Client: A phenylalanine on a helix of sorting nexin 10, my target, lies against the second helix of my minibinder.

Target sequence: MLLQEFVTVLVRDPRIQKEDFWHSYIDYEVFVHTDSMCFTRKTSCVRRRFREFVWLRQRLQSNAALIQLPELPSKTPLFNINNPSHVEHRRQGLQEFLEKILQDALLLSDSRLHLFLQTQLSPEDMEACVSGHTKYSVFDAIHQFASLNRRFPIEQKERKKGEN

Starting binder: MILKFTEEDLEELHKILKKLKIKDYSYLFESLARQQKAYRKHGHHFSSKFQKAFRRLLKLAKS

Folding the sequences together gives this model.
Amino acid sequence: MLLQEFVTVLVRDPRIQKEDFWHSYIDYEVFVHTDSMCFTRKTSCVRRRFREFVWLRQRLQSNAALIQLPELPSKTPLFNINNPSHVEHRRQGLQEFLEKILQDALLLSDSRLHLFLQTQLSPEDMEACVSGHTKYSVFDAIHQFASLNRRFPIEQKERKKGEN
Amino acid sequence: MILKFTEEDLEELHKILKKLKIKDYSYLFESLARQQKAYRKHGHHFSSKFQKAFRRLLKLAKS
Repeated sequence: MLLQEFVTVLVRDPRIQKEDFWHSYIDYEVFVHTDSMCFTRKTSCVRRRFREFVWLRQRLQSNAALIQLPELPSKTPLFNINNPSHVEHRRQGLQEFLEKILQDALLLSDSRLHLFLQTQLSPEDMEACVSGHTKYSVFDAIHQFASLNRRFPIEQKERKKGEN
Repeated sequence: MILKFTEEDLEELHKILKKLKIKDYSYLFESLARQQKAYRKHGHHFSSKFQKAFRRLLKLAKS
């Protein structure tokens, strides 16, 4: 008898966040629920902005040069982040991107993917962890920084020009 | 079938990952090791996604 695993990923709850007085961006809740033992936690809930998905795709491709990755929705910044149709289109594209990523077992070998899905670490902190520049392992990070299963957003401190 | 990994199997997997130019696969090896330990202690099964991936990689290694 073969056991059937499930993996659910949802990109939902877009929210407008302020970077500073003049700049805003949208982040999304990335929710994972699974009984698969290839994931460190059965449930995780983190918030990610579009620029972090761009970072993730770039790192996944750099890590697996010969694998064709799914595409992200348009990288063009949203000129009017109050346009619900554009926000929903991007949300749906981000959902589909992660769903396709999670279907590829070779991509599931990538430490950055698991940190992205199951920790609230910034890209810089994720890179430090993977490079061995932190005292904690990838698995330790997921246990320490995925404790927020609540729907409360985690504040991010990055202050850069962004792609929405 | 419950997958058990020998040192030889892990060496073959390592060669395949290098052929595919996958640079970071430490998560895969650590996850497999933890699942194998859980199997020895409690009889828990391996992740079907990792088992499927592993079998595909072994098949590529033989081609």

Consultant: That is target F139, touched by binder Y27, E30 and R34. Every structure and effect we discuss is predicted, with no binding measurements behind it.

Client: Binder Y27 hydrogen-bonds to target C38, T40 and H114 and rests against S111, V138 and F139. Binder L57 touches target L106. Briefly: Y27R with L57R, and binding?

Consultant: Predicted to impair it. No reliable pose emerges. Charged arginines may suit these partly greasy surfaces poorly, though either swap could be responsible.

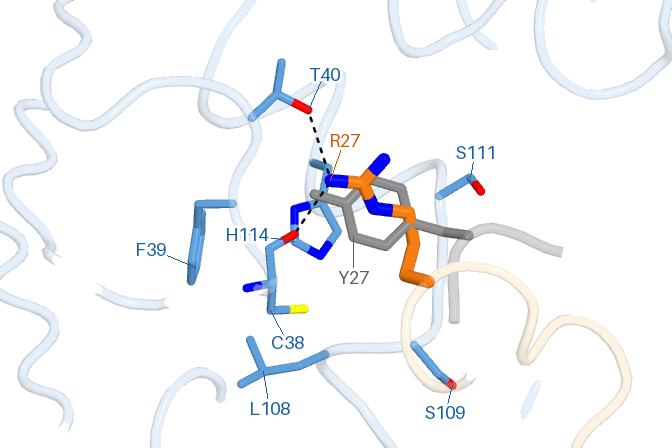
Y27R near target C38, T40 and H114, with the old side chain gray, the new one orange and target residues blue. Each close-up shows one of several predicted models, with close polar atoms joined by dashes; a bond that most other predictions lack is treated as absent in the text.

Client: Binder E30 leans on target F139, while binder A38 has no lasting contact. Would E30S with A38M hurt the grip?

Consultant: Yes, it should weaken binding. The binder's placement becomes uncertain. Serine may be too short to cover F139, but methionine could share the blame.

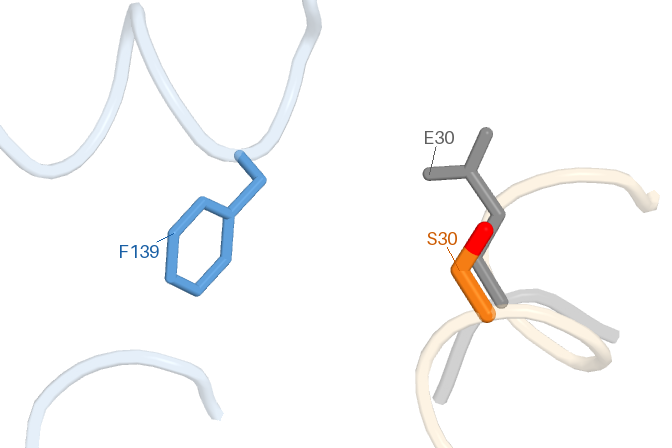
E30S beside target F139.

Client: Binder Y25 grazes target S109, and binder F50 sits on target C38. What's the effect of Y25S with F50Y?

Consultant: Positive, as modelled, making this the running best. Both new residues keep those contacts. Tyrosine adds a hydroxyl while preserving the ring, which may help, but neither swap is tested alone.

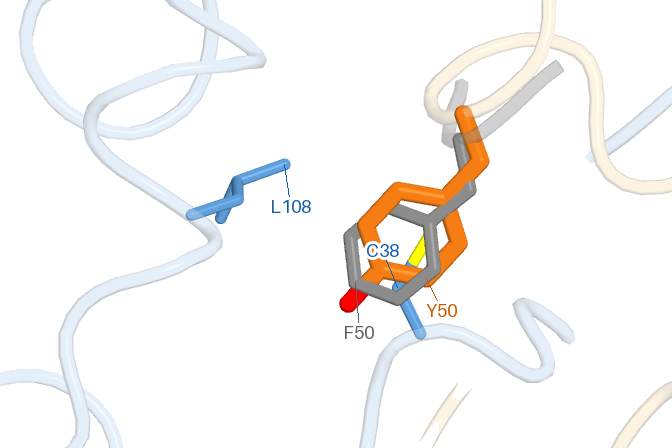
F50Y beside target C38 and L108.

Client: Building on that, binder K52 and L60, in helix 3, have no steady partners. Briefly: K52E with L60N?

Consultant: Predicted to improve binding, so both carry forward. E52 brushes target L2, and N60 stays free. Binder Y50 gains target L108 and binder F54 gains target A105, while binder A53 and L57 lose their contacts. The helix may be settling differently.

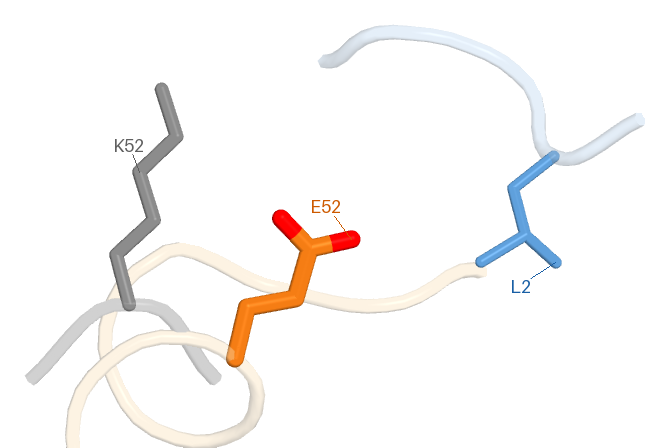
K52E near target L2.

Client: Binder R34 touches target F139. Binder Y50 lies against target C38 and L108, hydrogen-bonding to the latter's backbone. Would R34K with Y50M hurt?

Consultant: Yes, predicted binding falls sharply. Both positions keep their packing, but methionine lacks the hydroxyl for that bond, a plausible cause alongside any cost from lysine.

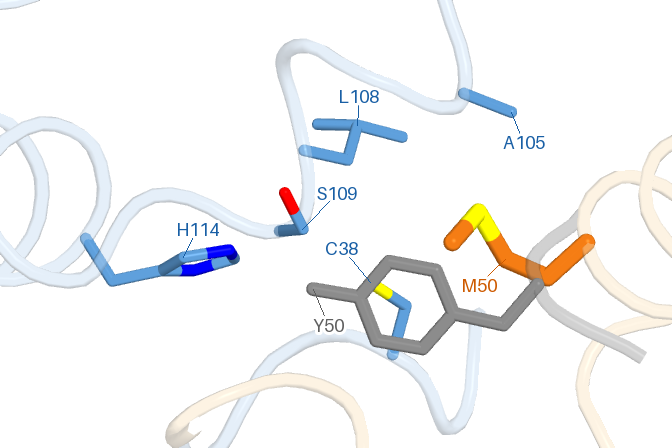
Y50M among target C38, A105 and L108.

Client: Binder S31 skims target M37, C38 and F139. What about S31M with Y50L, replacing that same tyrosine?

Consultant: Negative, by prediction. M31 and L50 both meet target C38, but position 50 loses its packing and bond to target L108, and other helix 3 contacts shift. Again, the missing tyrosine may explain it.

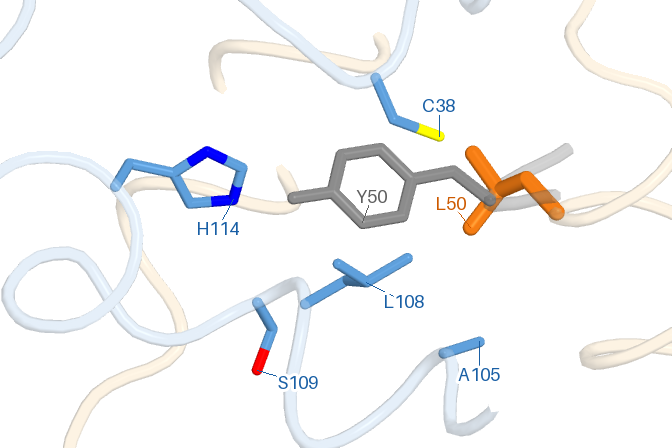
Y50L among target C38, A105 and L108.

Client: Binder S25 grazes target S109, and binder Y27 has its bonds to target C38, T40 and H114. Briefly: S25L with Y27L?

Consultant: Expected to impair binding severely, with no dependable pose. A leucine side chain cannot make the tyrosine's hydrogen bonds, which is my main suspicion, though S25L may contribute.

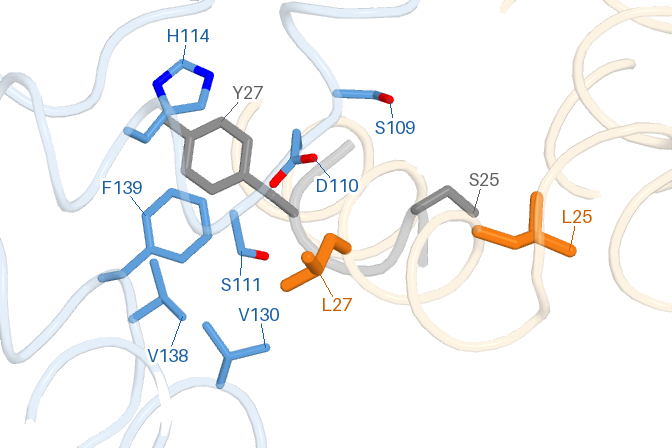
Y27L and S25L laid onto the earlier design's pose, near target S109, H114 and F139.

Client: Binder S48 lightly touches target E5 and C38. Would S48E loosen the grip?

Consultant: No, binding should hold steady, and the swap is not kept. The backbone of E48 bonds to target E5, but their negative charges sit close, perhaps cancelling the benefit.

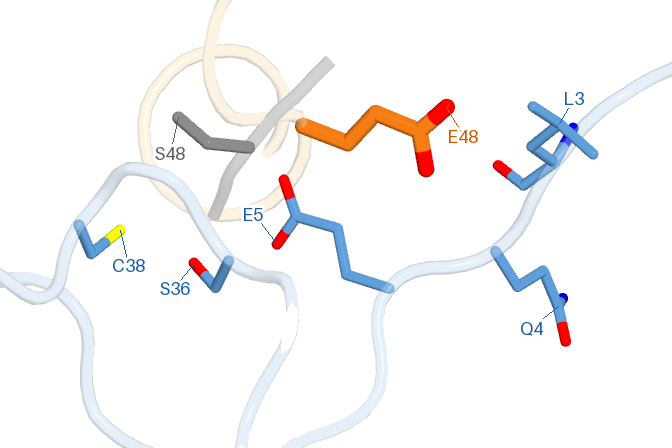
S48E near target E5, S36 and C38.

Client: Binder D24, in the loop after helix 1, bonds through its backbone to target N63. D24G?

Consultant: Negative, and strongly so in the prediction. No convincing pose remains. Glycine still has a backbone to offer, but its flexibility may unsettle the loop.

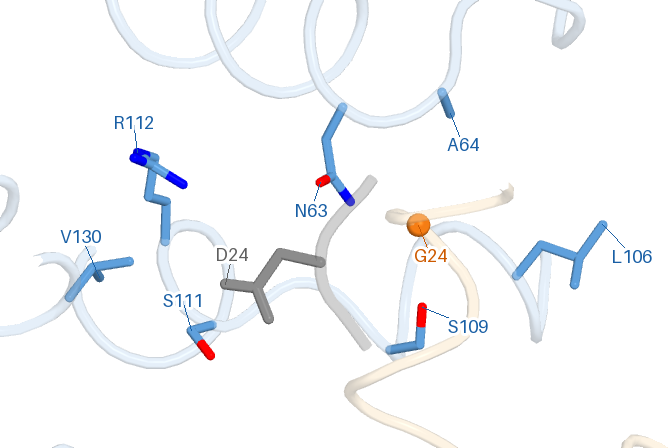
D24G laid onto the earlier design's pose, near target N63, S111 and R112.

Client: Binder K23 touches target S62 and N63, pairing backbones with N63. Briefly: K23D and binding?

Consultant: No effect is predicted, so the running best stands. D23 loses S62 but keeps both interactions with N63, suggesting the backbone matters more than the charge.

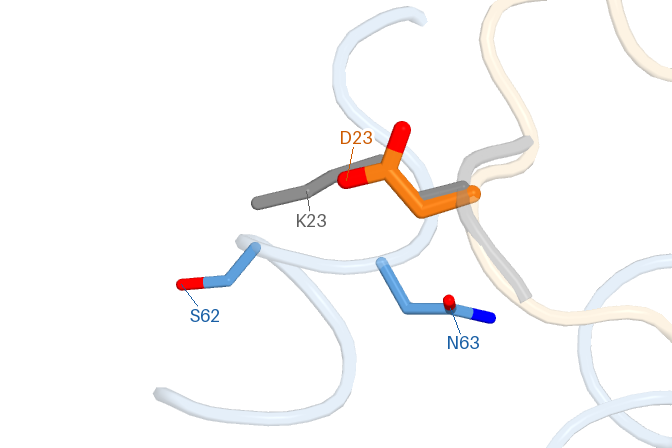
K23D beside target S62 and N63.

Client: Binder R34 rests on target F139, and binder F54 on target A105 and L106. Would R34Q with F54E hurt?

Consultant: Yes, it should weaken binding greatly. The binder cannot be placed reliably. Pressing a charge against nonpolar side chains is probably costly, although R34Q may also matter.

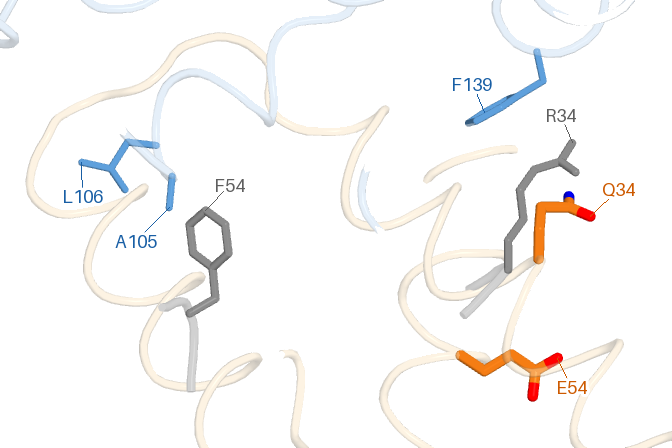
R34Q and F54E with target A105, L106 and F139.

Client: Back to binder K23, against target S62 and N63. What's the effect of K23Y?

Consultant: Neutral, as computed, so lysine stays. Y23 keeps the backbone pairing. Binder K21 gains a bond to target A65, while binder Q35 loses one to target M37. Position 23 seems to accept very different side chains.

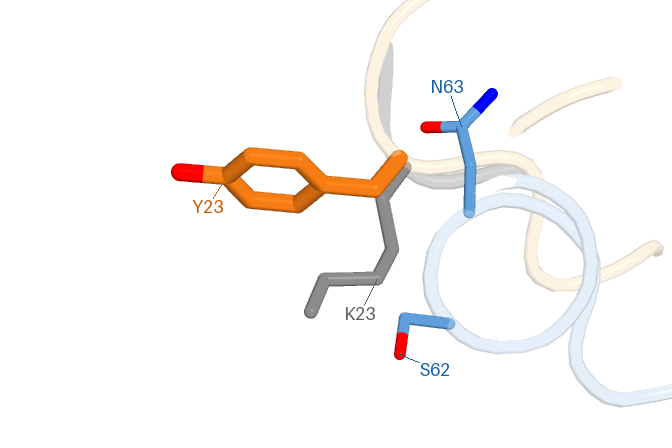
K23Y beside target S62 and N63.

Client: In the same loop, binder I22 nestles against target A64. Briefly: I22Q?

Consultant: Predicted to impair binding badly, leaving no trustworthy pose. The branched, greasy isoleucine may brace the loop in a way polar glutamine cannot.

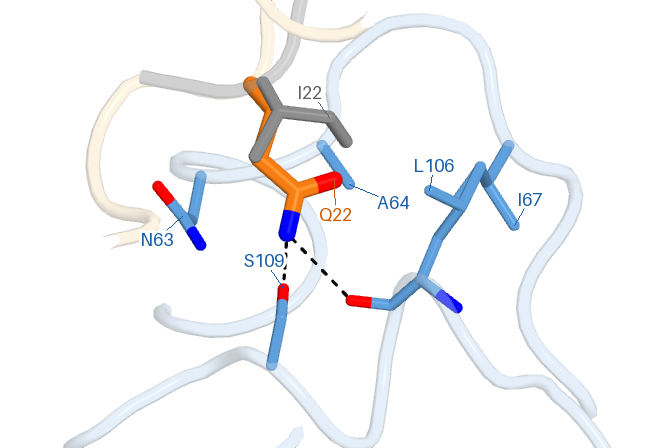
I22Q near target A64, I67 and L106.

Client: Binder Y27 bridges target C38, T40, H114 and F139. Would Y27N alone hurt?

Consultant: Yes, modelled binding is far weaker. N27 bonds to target H114 and the backbones of L108 and S109, but loses C38, T40, V138 and F139. Binder E30 also leaves target F139, and binder K21 leaves target L66. New hydrogen bonds apparently cannot replace the ring's reach and bulk.

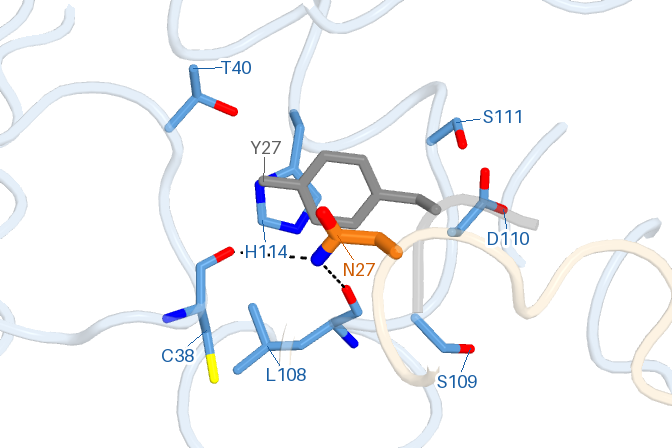
Y27N among target T40, L108, S109 and H114.

Client: Binder I22 touches target A64, and the backbone of binder K49 bonds to target E5. I22Q with K49R?

Consultant: Negative, by a wide predicted margin, with the pose unresolved. I22Q does that alone, so we learn little about arginine.

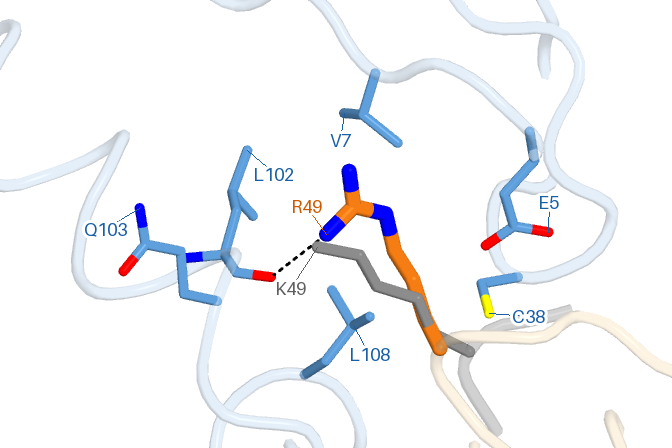
K49R near target E5, V7 and L108.

Client: Binder L28, in helix 2, presses on target S109. Briefly: L28F and binding?

Consultant: Predicted to improve it, and it joins the running best. F28 itself only grazes S109, but binder Y27 and Y50 gain bonds to that residue's backbone, and binder S31 meets target F139. The larger ring may help by seating its neighbours.

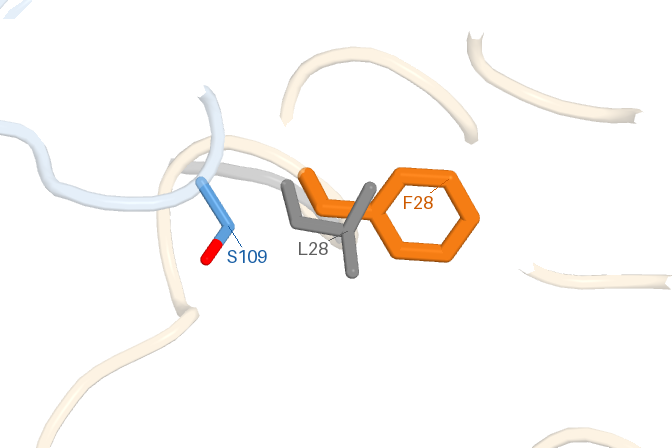
L28F beside target S109.

Client: Binder Y27 now bonds to target C38, T40, S109 and H114, and binder F54 covers target A105 and L106. Would Y27Q with F54M hurt?

Consultant: Yes, expect much weaker binding. There is no credible pose to inspect. Losing the tyrosine would fit the other results at position 27, though F54M's share is unknown.

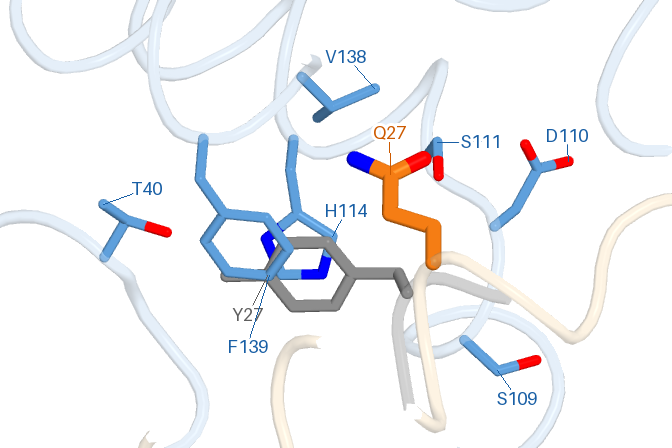
Y27Q laid onto the earlier design's pose, near target T40, H114 and F139.

Client: Binder L20 brushes target L66 and L106, and binder E30 touches target F139. What's the effect of L20A with E30I?

Consultant: Strongly negative, in the prediction. A20 brushes only L66, and I30 leaves F139. Binder Y27, Q35 and Y50 lose bonds to the backbones of target T40, M37 and L108, respectively. Either swap may disturb how the whole binder sits.

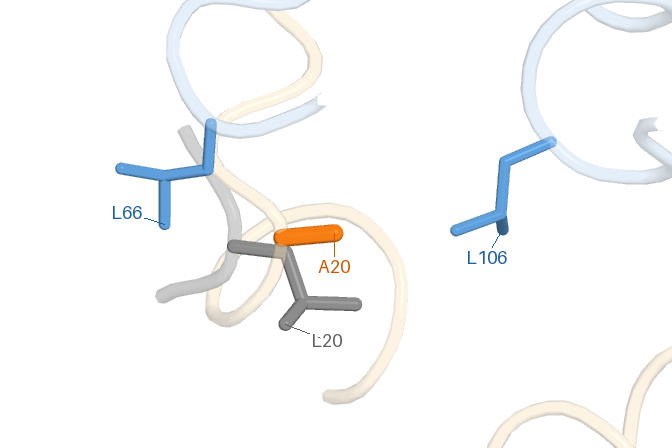
L20A near target L66 and L106.

Client: Binder K49 now just skims target Q4 and E5. Briefly: K49I?

Consultant: Expected to improve binding, so it is kept. I49 lightly touches target E5, V7, S36, C38, A105 and L108. Binder S47 gains packing with target M37 and C38, and binder S48 bonds to target E5, although binder Y50 loses target A105 and its bond to S109. Isoleucine probably suits this largely nonpolar patch better than lysine.

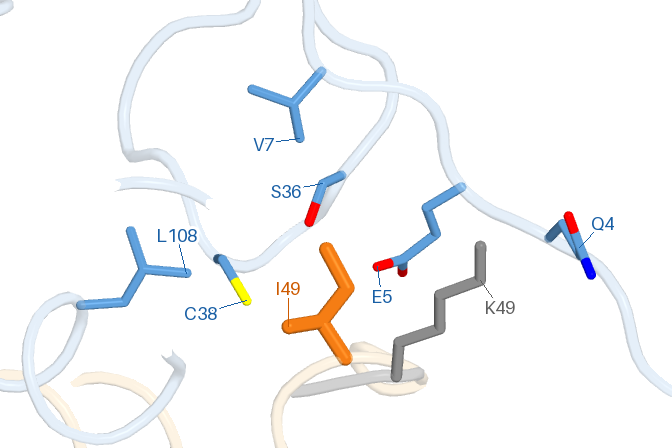
K49I among target E5, V7, C38 and L108.

Client: Which design comes out best overall?

Consultant: The one carrying Y25S, L28F, K49I, F50Y, K52E and L60N. It is predicted to bind far better than the start, with a confidently modelled interface.

Final binder: MILKFTEEDLEELHKILKKLKIKDSSYFFESLARQQKAYRKHGHHFSSIYQEAFRRLLKNAKS

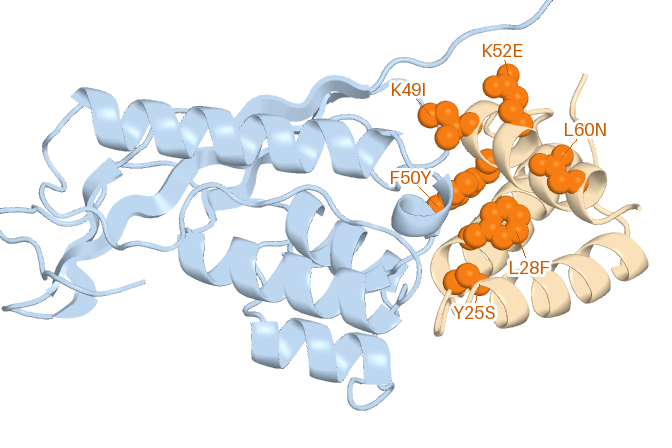
The final complex, with the target pale blue, the binder pale orange and side chains that differ from the start as orange spheres.

Client: So what does this target want from a binder?

Consultant: The predictions favor tyrosines that both pack and hydrogen-bond: binder Y27 between target T40, H114 and F139, and, judging from paired swaps, binder Y50 at target C38 and L108. They favor a binder loop with greasy I22 and with D24, running along target N63 and A64, plus an aromatic ring at binder position 28 and a branched hydrophobe at 49. Less certainly, they favor keeping binder E30 and R34 against target F139, and binder F54 against target L106.

Binder positions 23 and 48 tolerate the swaps tried. Avoid replacing either interface tyrosine, making position 22 polar, putting glycine at 24 or, probably, placing a charge at 54.